Designing an antibody Fv against a Dysgonomonas DUF4348 protein

A phenylalanine sits in a loop one residue from the end of our target sequence, and several heavy-chain side chains of the starting antibody gather around its ring. The target is a DUF4348 domain-containing protein from Dysgonomonas, possibly a single domain of it, and the binder is an Fv. Every structure and outcome here is a model's prediction, and none has been checked by experiment.

Target sequence: MKTEGISKKKGEDFDSFYSKFMSDAKFQKSRVTFPLKCDISEPGRNLKIIEANDWIPMKVPISQVDRSIYKVKITKTSTVVTHRIYIENSDTDILLKYKLIKGKWYLIYYKSIFL

Starting Fv: VH: DVQLQESGPSLVKPSQTLSLTCSVTGDARKHPIWSWIRKFPGNRLEYMGYVNVLGDALYNPSLKSRISITRDTSKNQYYLDLNSVTTEDTATYYCANGVPEYWGQGTLVTVSA VL: DIVLTQSPATLSVTPGNSVSLSCRASQSVENYLHWYQQKSHESPRLLIKFASTLLSGIPSRFSGSGSGTDFTLSINSVETEDFGMYFCQQLNDNPLTFGGGTKLEIK

A model of the two together, with the target as the first chain:
Amino acid sequence: MKTEGISKKKGEDFDSFYSKFMSDAKFQKSRVTFPLKCDISEPGRNLKIIEANDWIPMKVPISQVDRSIYKVKITKTSTVVTHRIYIENSDTDILLKYKLIKGKWYLIYYKSIFL
Amino acid sequence: DVQLQESGPSLVKPSQTLSLTCSVTGDARKHPIWSWIRKFPGNRLEYMGYVNVLGDALYNPSLKSRISITRDTSKNQYYLDLNSVTTEDTATYYCANGVPEYWGQGTLVTVSA
Amino acid sequence: DIVLTQSPATLSVTPGNSVSLSCRASQSVENYLHWYQQKSHESPRLLIKFASTLLSGIPSRFSGSGSGTDFTLSINSVETEDFGMYFCQQLNDNPLTFGGGTKLEIK
């Protein structure tokens, strides 16, 4: 029961953050850097910035993406996590980038290309 | 070779909710944009909206208070719910995927007392 | 809403002749313009995406041109299987909108 007292100051564990981020819409919004830099090219929607008032909660965790159809690539460093969802040889490309900022994880970039 | 198939009622009473299901197979499953489109008597097409692979939706503003488009990835299905229908909602309803490249057969829904 | 105006409403042609169908947008849609064919009792079929890109499996007698507000679908040497309705659709702005259609019929 004494394993935690020393190792603490690296900041928030990403997996714990991500679980709450995907399950609690108020928490999710509090952990997005607004105005959120983005590259959205979808039918009827082309955006480079998302403002806080325009935020729509993300509802599908990366673990629930159908891997029989989509390739999922996760990259992690001590301060950056990137989730990528794509189809090889296709214009479909989704990227979410998270950054550890002062001990807390934030979504800092969102790319969604569906053309 | 039918990759999208609409199912649901062909007759709905005014003020009720119209609920349709689209079942998706084959290559149509690979597209991230899953749409509902309707064709009114007189050949007018209306894009109702779509849901994407992340479950995010974009709706025609004329329908925004009445429409919901959702998907169930585990069943390869997505759904249209249109609340508070009137006779003006009588149309052939299509599900469609891609840009859209794949279209269902269409299902005629009549709204009548 | 972006209005797409298709002309003519009906186009009568003898097979073997060439035709052009017009779609005009009320404001620029860049190249975000698609063309569909719909034959009687069938679902729409995508022919041209992004104004000029012919879909795989569509005969090369079909072509698309234009950008901004003025778009043309051309059919070189119309065949009997080409008769039906043709729609343009923009995907630049929400709501996504369709044109009213051009009926291509035998003369």
């Amino acid at each position: 029961m004494k394993t935690e007292g020393i190792s603490k100051k690296k900041g928030e564990d990403f997996d714990s953050f991500y679980s709450k981020f995907m399950s609690d819409a108020k928490f999710q919004k509090s952990r997005v850097t607004f105005p959120l830099k983005c590259d959205i090219s979808e039918p009827g929607r082309n955006l480079k910035i998302i403002e806080a008032n325009d935020w729509i909660p993300m509802k599908v965790p990366i673990s629930q993406v159908d891997r029989s159809i989509y390739k999922v690539k996760i990259t992690k460093t001590s301060t950056v996590v990137t989730h990528r969802i794509y189809i090889e040889n296709s214009d479909t490309d989704i990227l979410l980038k998270y950054k550890l900022i002062k001990g807390k994880w934030y979504l800092i970039y969102y790319k969604s290309i569906f053309l | 070779d039918v990759q999208l198939q609409e199912s649901g009622p062909s007759l709905v009473k005014p003020s009720q909710t119209l609920s349709l299901t689209c079942s998706v197979t084959g290559d149509a499953r690979k597209h991230p944009i899953w749409s509902w489109i309707r064709k009114f008597p007189g050949n007018r097409l209306e894009y109702m909206g779509y849901v994407n692979v992340l479950g995010d939706a974009l709706y025609n503003p004329s329908l925004k208070s009445r429409i919901s488009i959702t998907r169930d990835t585990s069943k390869n299905q997505y759904y249209l719910d249109l609340n508070s229908v009137t006779t003006e909602d009588t149309a052939t309803y299509y599900c469609a995927n891609g840009v859209p490249e794949y279209w269902g057969q269409g299902t005629l829904v009549t709204v009548s007392a | 809403d972006i209005v797409l105006t298709q002309s003519p409403a009906t186009l009568s042609v003898t097979p073997g002749n060439s035709v052009s169908l017009s779609c005009r947008a009320s404001q620029s849609v860049e190249n975000y313009l698609h063309w569909y064919q719909q034959k009687s009792h069938e679902s729409p079929r995508l022919l041209i995406k992004f104004a000029s890109t012919l879909l795989s499996g569509i005969p090369s007698r079909f072509s698309g041109s234009g950008s901004g507000t003025d778009f043309t679908l051309s059919i070189n040497s119309v065949e009997t299987e080409d008769f039906g309705m043709y729609f343009c659709q923009q995907l630049n702005d929400n709501p996504l909108t369709f044109g009213g259609g051009t009926k291509l019929e035998i003369k």

Numbering runs sequentially along each chain and follows no antibody scheme. The phenylalanine is target F114, which belongs to a largely hydrophobic surface with target I69, Y70, I85 and I94, covered by CDR-H1 and CDR-H2. Nearby, target E42, P43, G44 and R45 form a turn with a charge at each end, where the heavy and light chains both make contact. Each step applies one or more substitutions to the baseline, meaning the best design so far.

The binder with heavy-chain R29L should bind the target about as avidly as the baseline. In CDR-H1, the arginine only grazes target I69 and Y70, while leucine settles against I69. That hydrophobic contact is apparently too modest to matter, and the starting design remains the baseline.

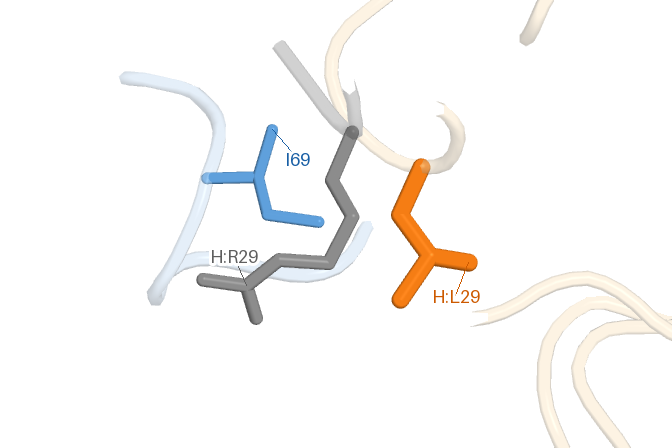
Heavy-chain R29L beside target I69, with the old side chain in gray, the new one in orange and the target's residues in blue. In every panel, a dashed line is a polar contact in that particular model; a bond that most other predictions lack is treated as absent in the text.

Heavy-chain Y50I gives a worse binder in the prediction. This CDR-H2 tyrosine lies against target E42 and P43, hydrogen bonding to E42 and to the P43 backbone. Isoleucine keeps the P43 packing but has no hydroxyl, and the bond from heavy-chain N52 to target E42 also disappears. The lost polar contacts are the likely cost, so the tyrosine stays.

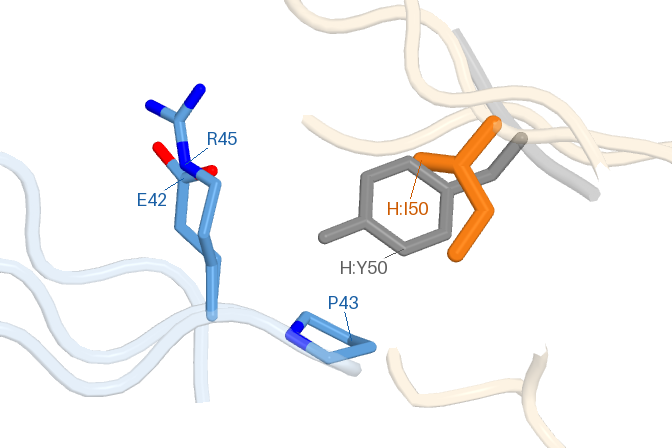
Heavy-chain Y50I with target E42, P43 and R45.

Given light-chain N94V, the variant is expected to fall short of the baseline in binding. Valine at this CDR-L3 position sits more firmly on target G44 than asparagine does. However, heavy-chain D56 loses its salt bridge to target R45, and heavy-chain L58 leaves target G44. A local gain seems to be paid for in the other chain, and we keep N94.

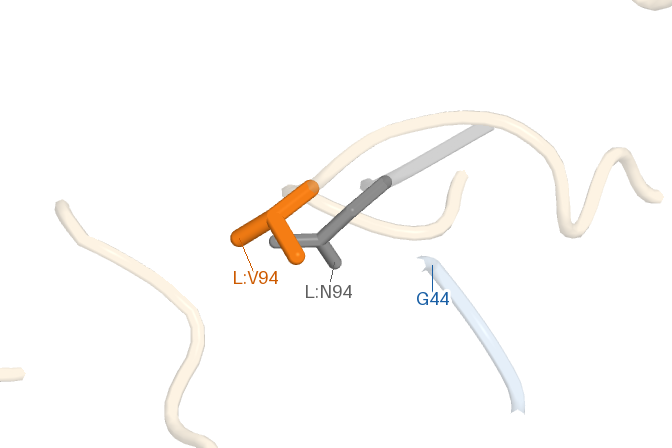
Light-chain N94V with target G44.

Once heavy-chain L54D is introduced, the predicted interaction weakens. The CDR-H2 leucine rests on target I85 and I94, whereas aspartate merely brushes target Y70 and F114. The pose shifts: the light chain finds new contacts, but heavy-chain N52, V53 and D56 lose theirs with target E42, Y70 and R45, respectively. A carboxylate is costly to strip of water and probably suits this greasy patch poorly. Leucine stays.

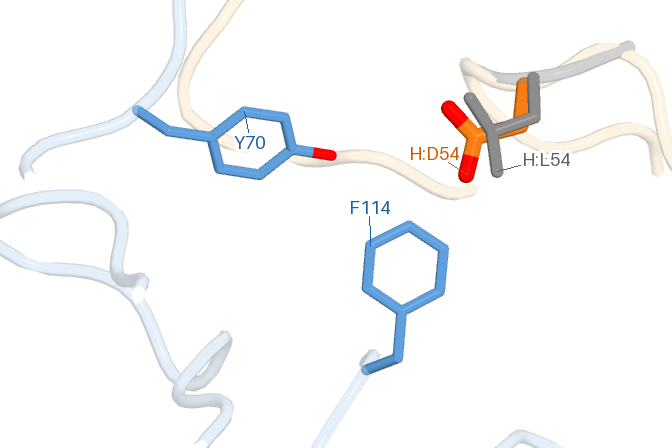
Heavy-chain L54D with target Y70 and F114, the old binder laid onto the new pose.

The model output for heavy-chain K30R is essentially unaltered binding. Both long, basic side chains lie against target I69, which may explain the tolerance. The backbone hydrogen bond from this CDR-H1 position to target Y70 goes at no evident cost. The baseline is unchanged.

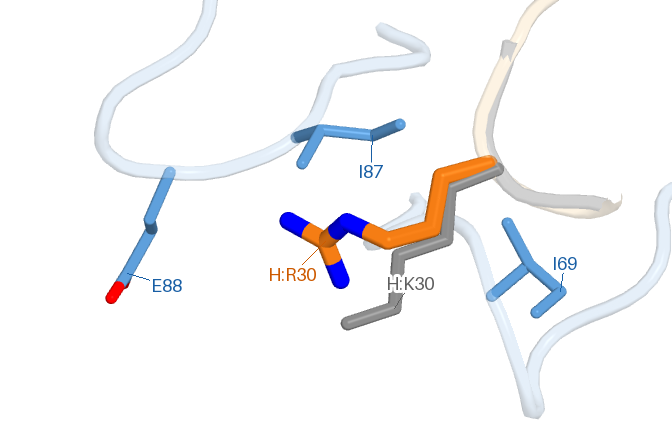
Heavy-chain K30R with target I69, I87 and E88.

With heavy-chain Y50L, the binder should hold the target less avidly than the baseline. Leucine loses the tyrosine's hydrogen bonds and scarcely reaches target P43, although heavy-chain V99 now packs there. As with isoleucine, an aliphatic side chain seems unable to replace the ring and hydroxyl, and we retain Y50.

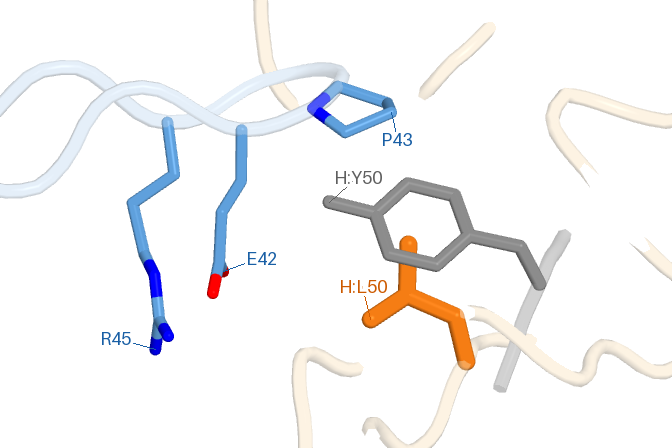
Heavy-chain Y50L with target E42, P43 and R45.

Light-chain D93N brings no real change in predicted binding. Aspartate and asparagine alike only skim target G44 from CDR-L3, so the charge here appears unimportant. The substitution is not carried forward.

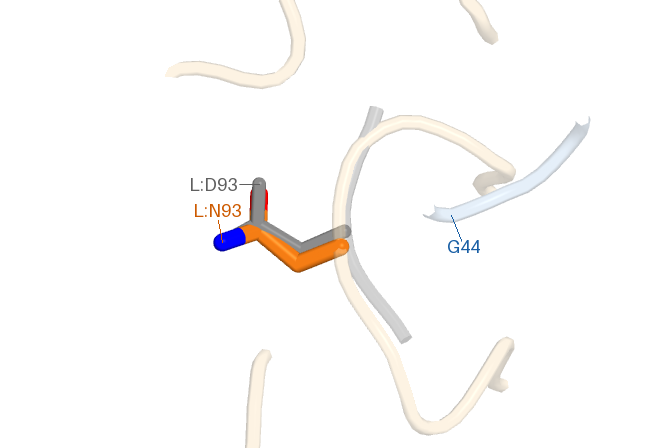
Light-chain D93N with target G44.

Given light-chain N94G/L96F, the variant is expected to fall far below the baseline. Originally, N94 lightly touches target G44 and L96 sits on target P43. Afterward, the model cannot place the Fv with confidence, so there are no new contacts to interpret. Glycine might loosen CDR-L3, or phenylalanine might crowd the target's turn, but we cannot separate the two. Both are discarded.

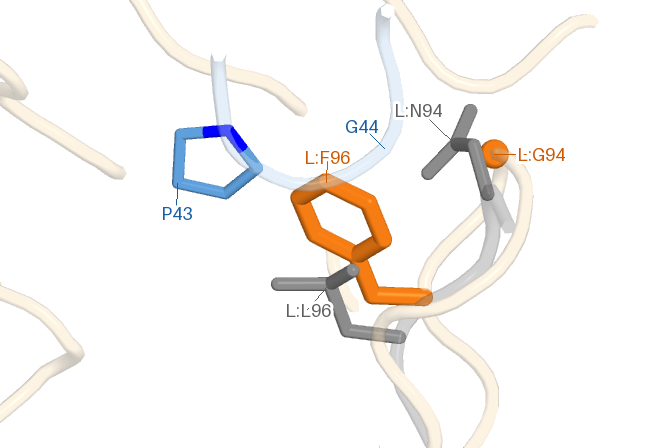
Light-chain N94G/L96F with target P43 and G44.

Introducing heavy-chain P32A weakens the modelled interaction. This CDR-H1 proline touches both target T92 and F114, while alanine reaches only F114. Proline also restricts the backbone, so the cost may combine lost packing with a floppier loop. Proline stays.

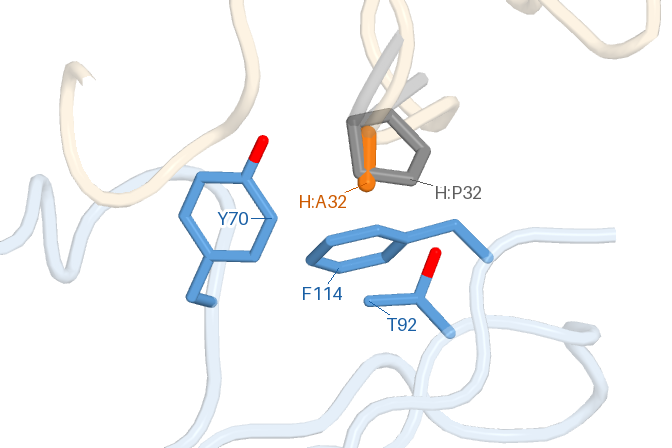
Heavy-chain P32A with target Y70, T92 and F114.

For heavy-chain V53Y with light-chain F50T, the model reports impaired binding. In CDR-H2, tyrosine keeps the valine's contacts with target Y70, I94 and F114 and adds I85. In CDR-L2, threonine gives up the phenylalanine's hold on target L115, which light-chain Y32 takes over. Heavy-chain N52, L54 and D56 lose contacts with target E42, I94 and R45, respectively. The larger ring may displace its neighbors, but either substitution could be responsible, and neither is kept.

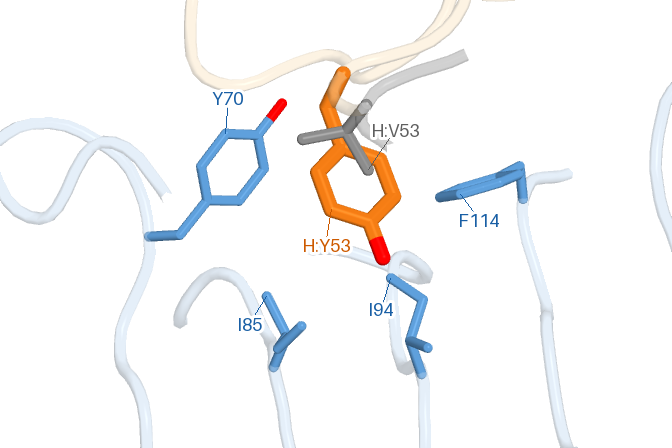
Heavy-chain V53Y with target Y70, I85, I94 and F114.

The binder with heavy-chain R29K/L58D should bind less avidly than the baseline. Lysine packs against target I69. In CDR-H2, aspartate still touches target R45 but forms no salt bridge and loses the leucine's contact with target G44. Heavy-chain Y50 also lets go of target P43. Disturbance at the turn is a plausible cause, though neither substitution is tested alone. The baseline stands.

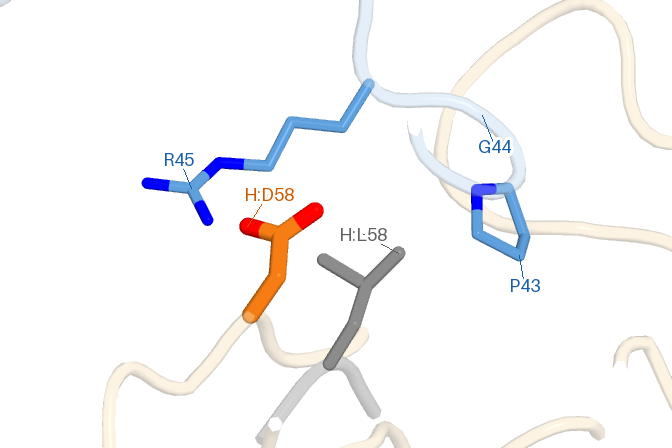
Heavy-chain L58D with target P43, G44 and R45.

Heavy-chain H31F makes a better binder, by prediction. The CDR-H1 histidine has only a glancing contact with target Y70. Phenylalanine packs against target F114 while its backbone hydrogen bonds to target Y70, and heavy-chain I33 gains contact with target E42. A nonpolar ring plausibly seats the loop better on this aromatic surface. H31F becomes the baseline, and in its model heavy-chain R29 forms a salt bridge with target D66.

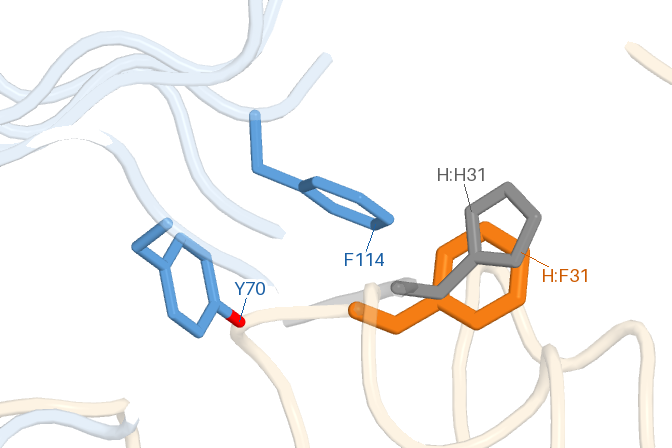
Heavy-chain H31F with target Y70 and F114.

Given heavy-chain R29L/A57S, the variant is expected to bind less well than this new baseline. Leucine keeps the contact with target I69 but cannot pair with target D66. Serine, like alanine, hardly engages target R45 and I56 from CDR-H2. Heavy-chain F31 also comes off target F114. R29L was neutral earlier, when there was no salt bridge to lose, so context may matter, although A57S could contribute. We keep neither.

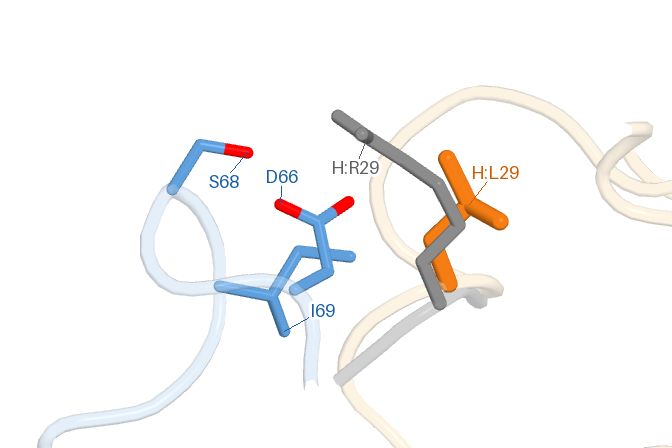
Heavy-chain R29L with target D66, S68 and I69.

With heavy-chain R29I alone, the computed interaction weakens. Isoleucine packs on target I69 and gains a backbone hydrogen bond to target Y70, but the salt bridge to target D66 is gone. Heavy-chain I33 and V53 lose target E42 and I94, respectively. This supports the inference that arginine is useful in the H31F background, and it stays.

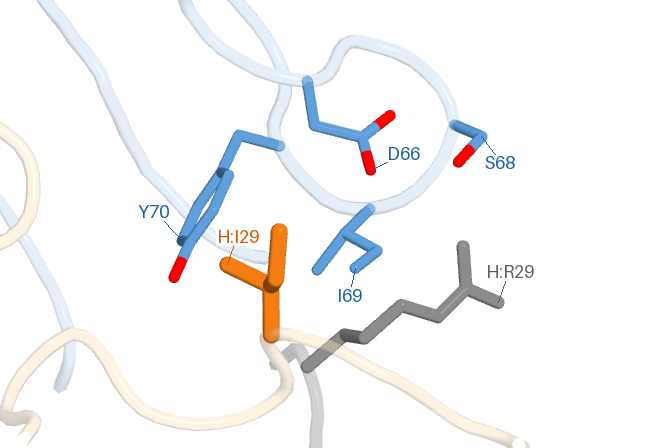
Heavy-chain R29I with target D66, S68, I69 and Y70.

The model output for heavy-chain R29Y/G98Y is greatly impaired binding. Tyrosine 29 makes only faint contact with target D66 and I69. Tyrosine 98, in CDR-H3, packs on target F114, which glycine hardly reached, but heavy-chain F31 and V99 both lose that ring. Crowding may compound the lost salt bridge, though the blame cannot be divided. H31F remains the baseline.

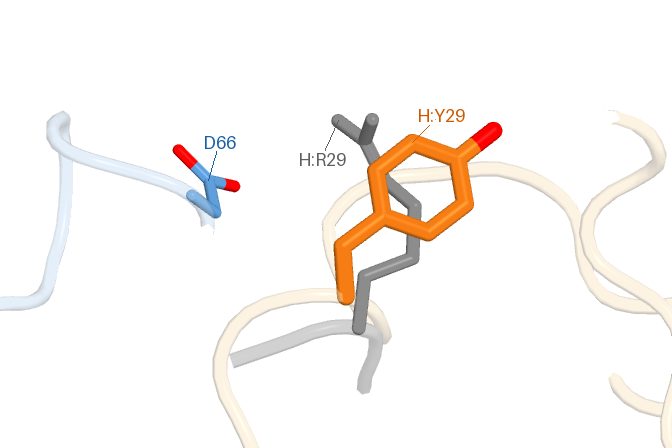
Heavy-chain R29Y with target D66, the old binder laid onto the new pose.

The binder with heavy-chain N52K/D56E should bind far more avidly than the baseline. In CDR-H2, asparagine hydrogen bonds to target E42 and Y110. Lysine instead forms a salt bridge with E42, lies along E42 and F114, and hydrogen bonds to Y110 and S112, despite the like charge of target R45 nearby. Glutamate surrenders the aspartate's salt bridge to target R45, keeps the bond to target Y110, and packs against target I56 and M58. Heavy-chain F31 loses its packing on target F114, and heavy-chain I33 and Y50 lose theirs on target E42. Longer side chains seem to provide polar bonds and packing together, but the credit belongs to the pair. Both are carried forward.

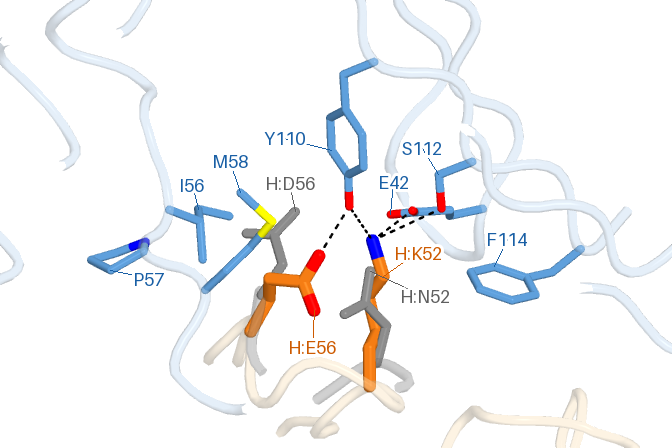
Heavy-chain N52K/D56E with target E42, I56, P57, M58, Y110, S112 and F114.

The best design overall is heavy-chain H31F/N52K/D56E, predicted to bind far better than the start, with a confidently modelled interface.

Final Fv: VH: DVQLQESGPSLVKPSQTLSLTCSVTGDARKFPIWSWIRKFPGNRLEYMGYVKVLGEALYNPSLKSRISITRDTSKNQYYLDLNSVTTEDTATYYCANGVPEYWGQGTLVTVSA VL: DIVLTQSPATLSVTPGNSVSLSCRASQSVENYLHWYQQKSHESPRLLIKFASTLLSGIPSRFSGSGSGTDFTLSINSVETEDFGMYFCQQLNDNPLTFGGGTKLEIK

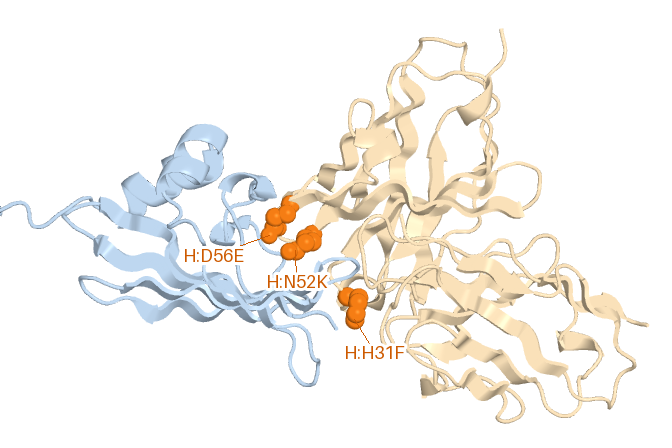
The final complex, with the target in pale blue, the binder in pale orange and the side chains that differ from the start as orange spheres.

What does this target want? The predictions favor an interface led by CDR-H2, with lysine at heavy-chain 52 reaching target E42, Y110 and S112, together with glutamate at heavy-chain 56 beside target I56, M58 and Y110. At the target's P43 and G44 turn, they favor tyrosine at heavy-chain 50 and the original light-chain N94, with light-chain L91 and L96 supplying packing. On the hydrophobic surface, they favor proline at heavy-chain 32 against target T92 and F114, and leucine at heavy-chain 54 against target I85. Phenylalanine at heavy-chain 31 and arginine at heavy-chain 29 are also preferred, although their respective contacts with target F114 and D66 do not persist in the final model.

Conservative changes at heavy-chain 30 and light-chain 93 appear tolerated. The predictions argue against isoleucine or leucine at heavy-chain 50 and an acid at heavy-chain 54. They also suggest caution with added bulk at heavy-chain 53 and 98 or light-chain 96, each tried only in combination. Above all, they favor judging a new contact together with what its neighbors lose.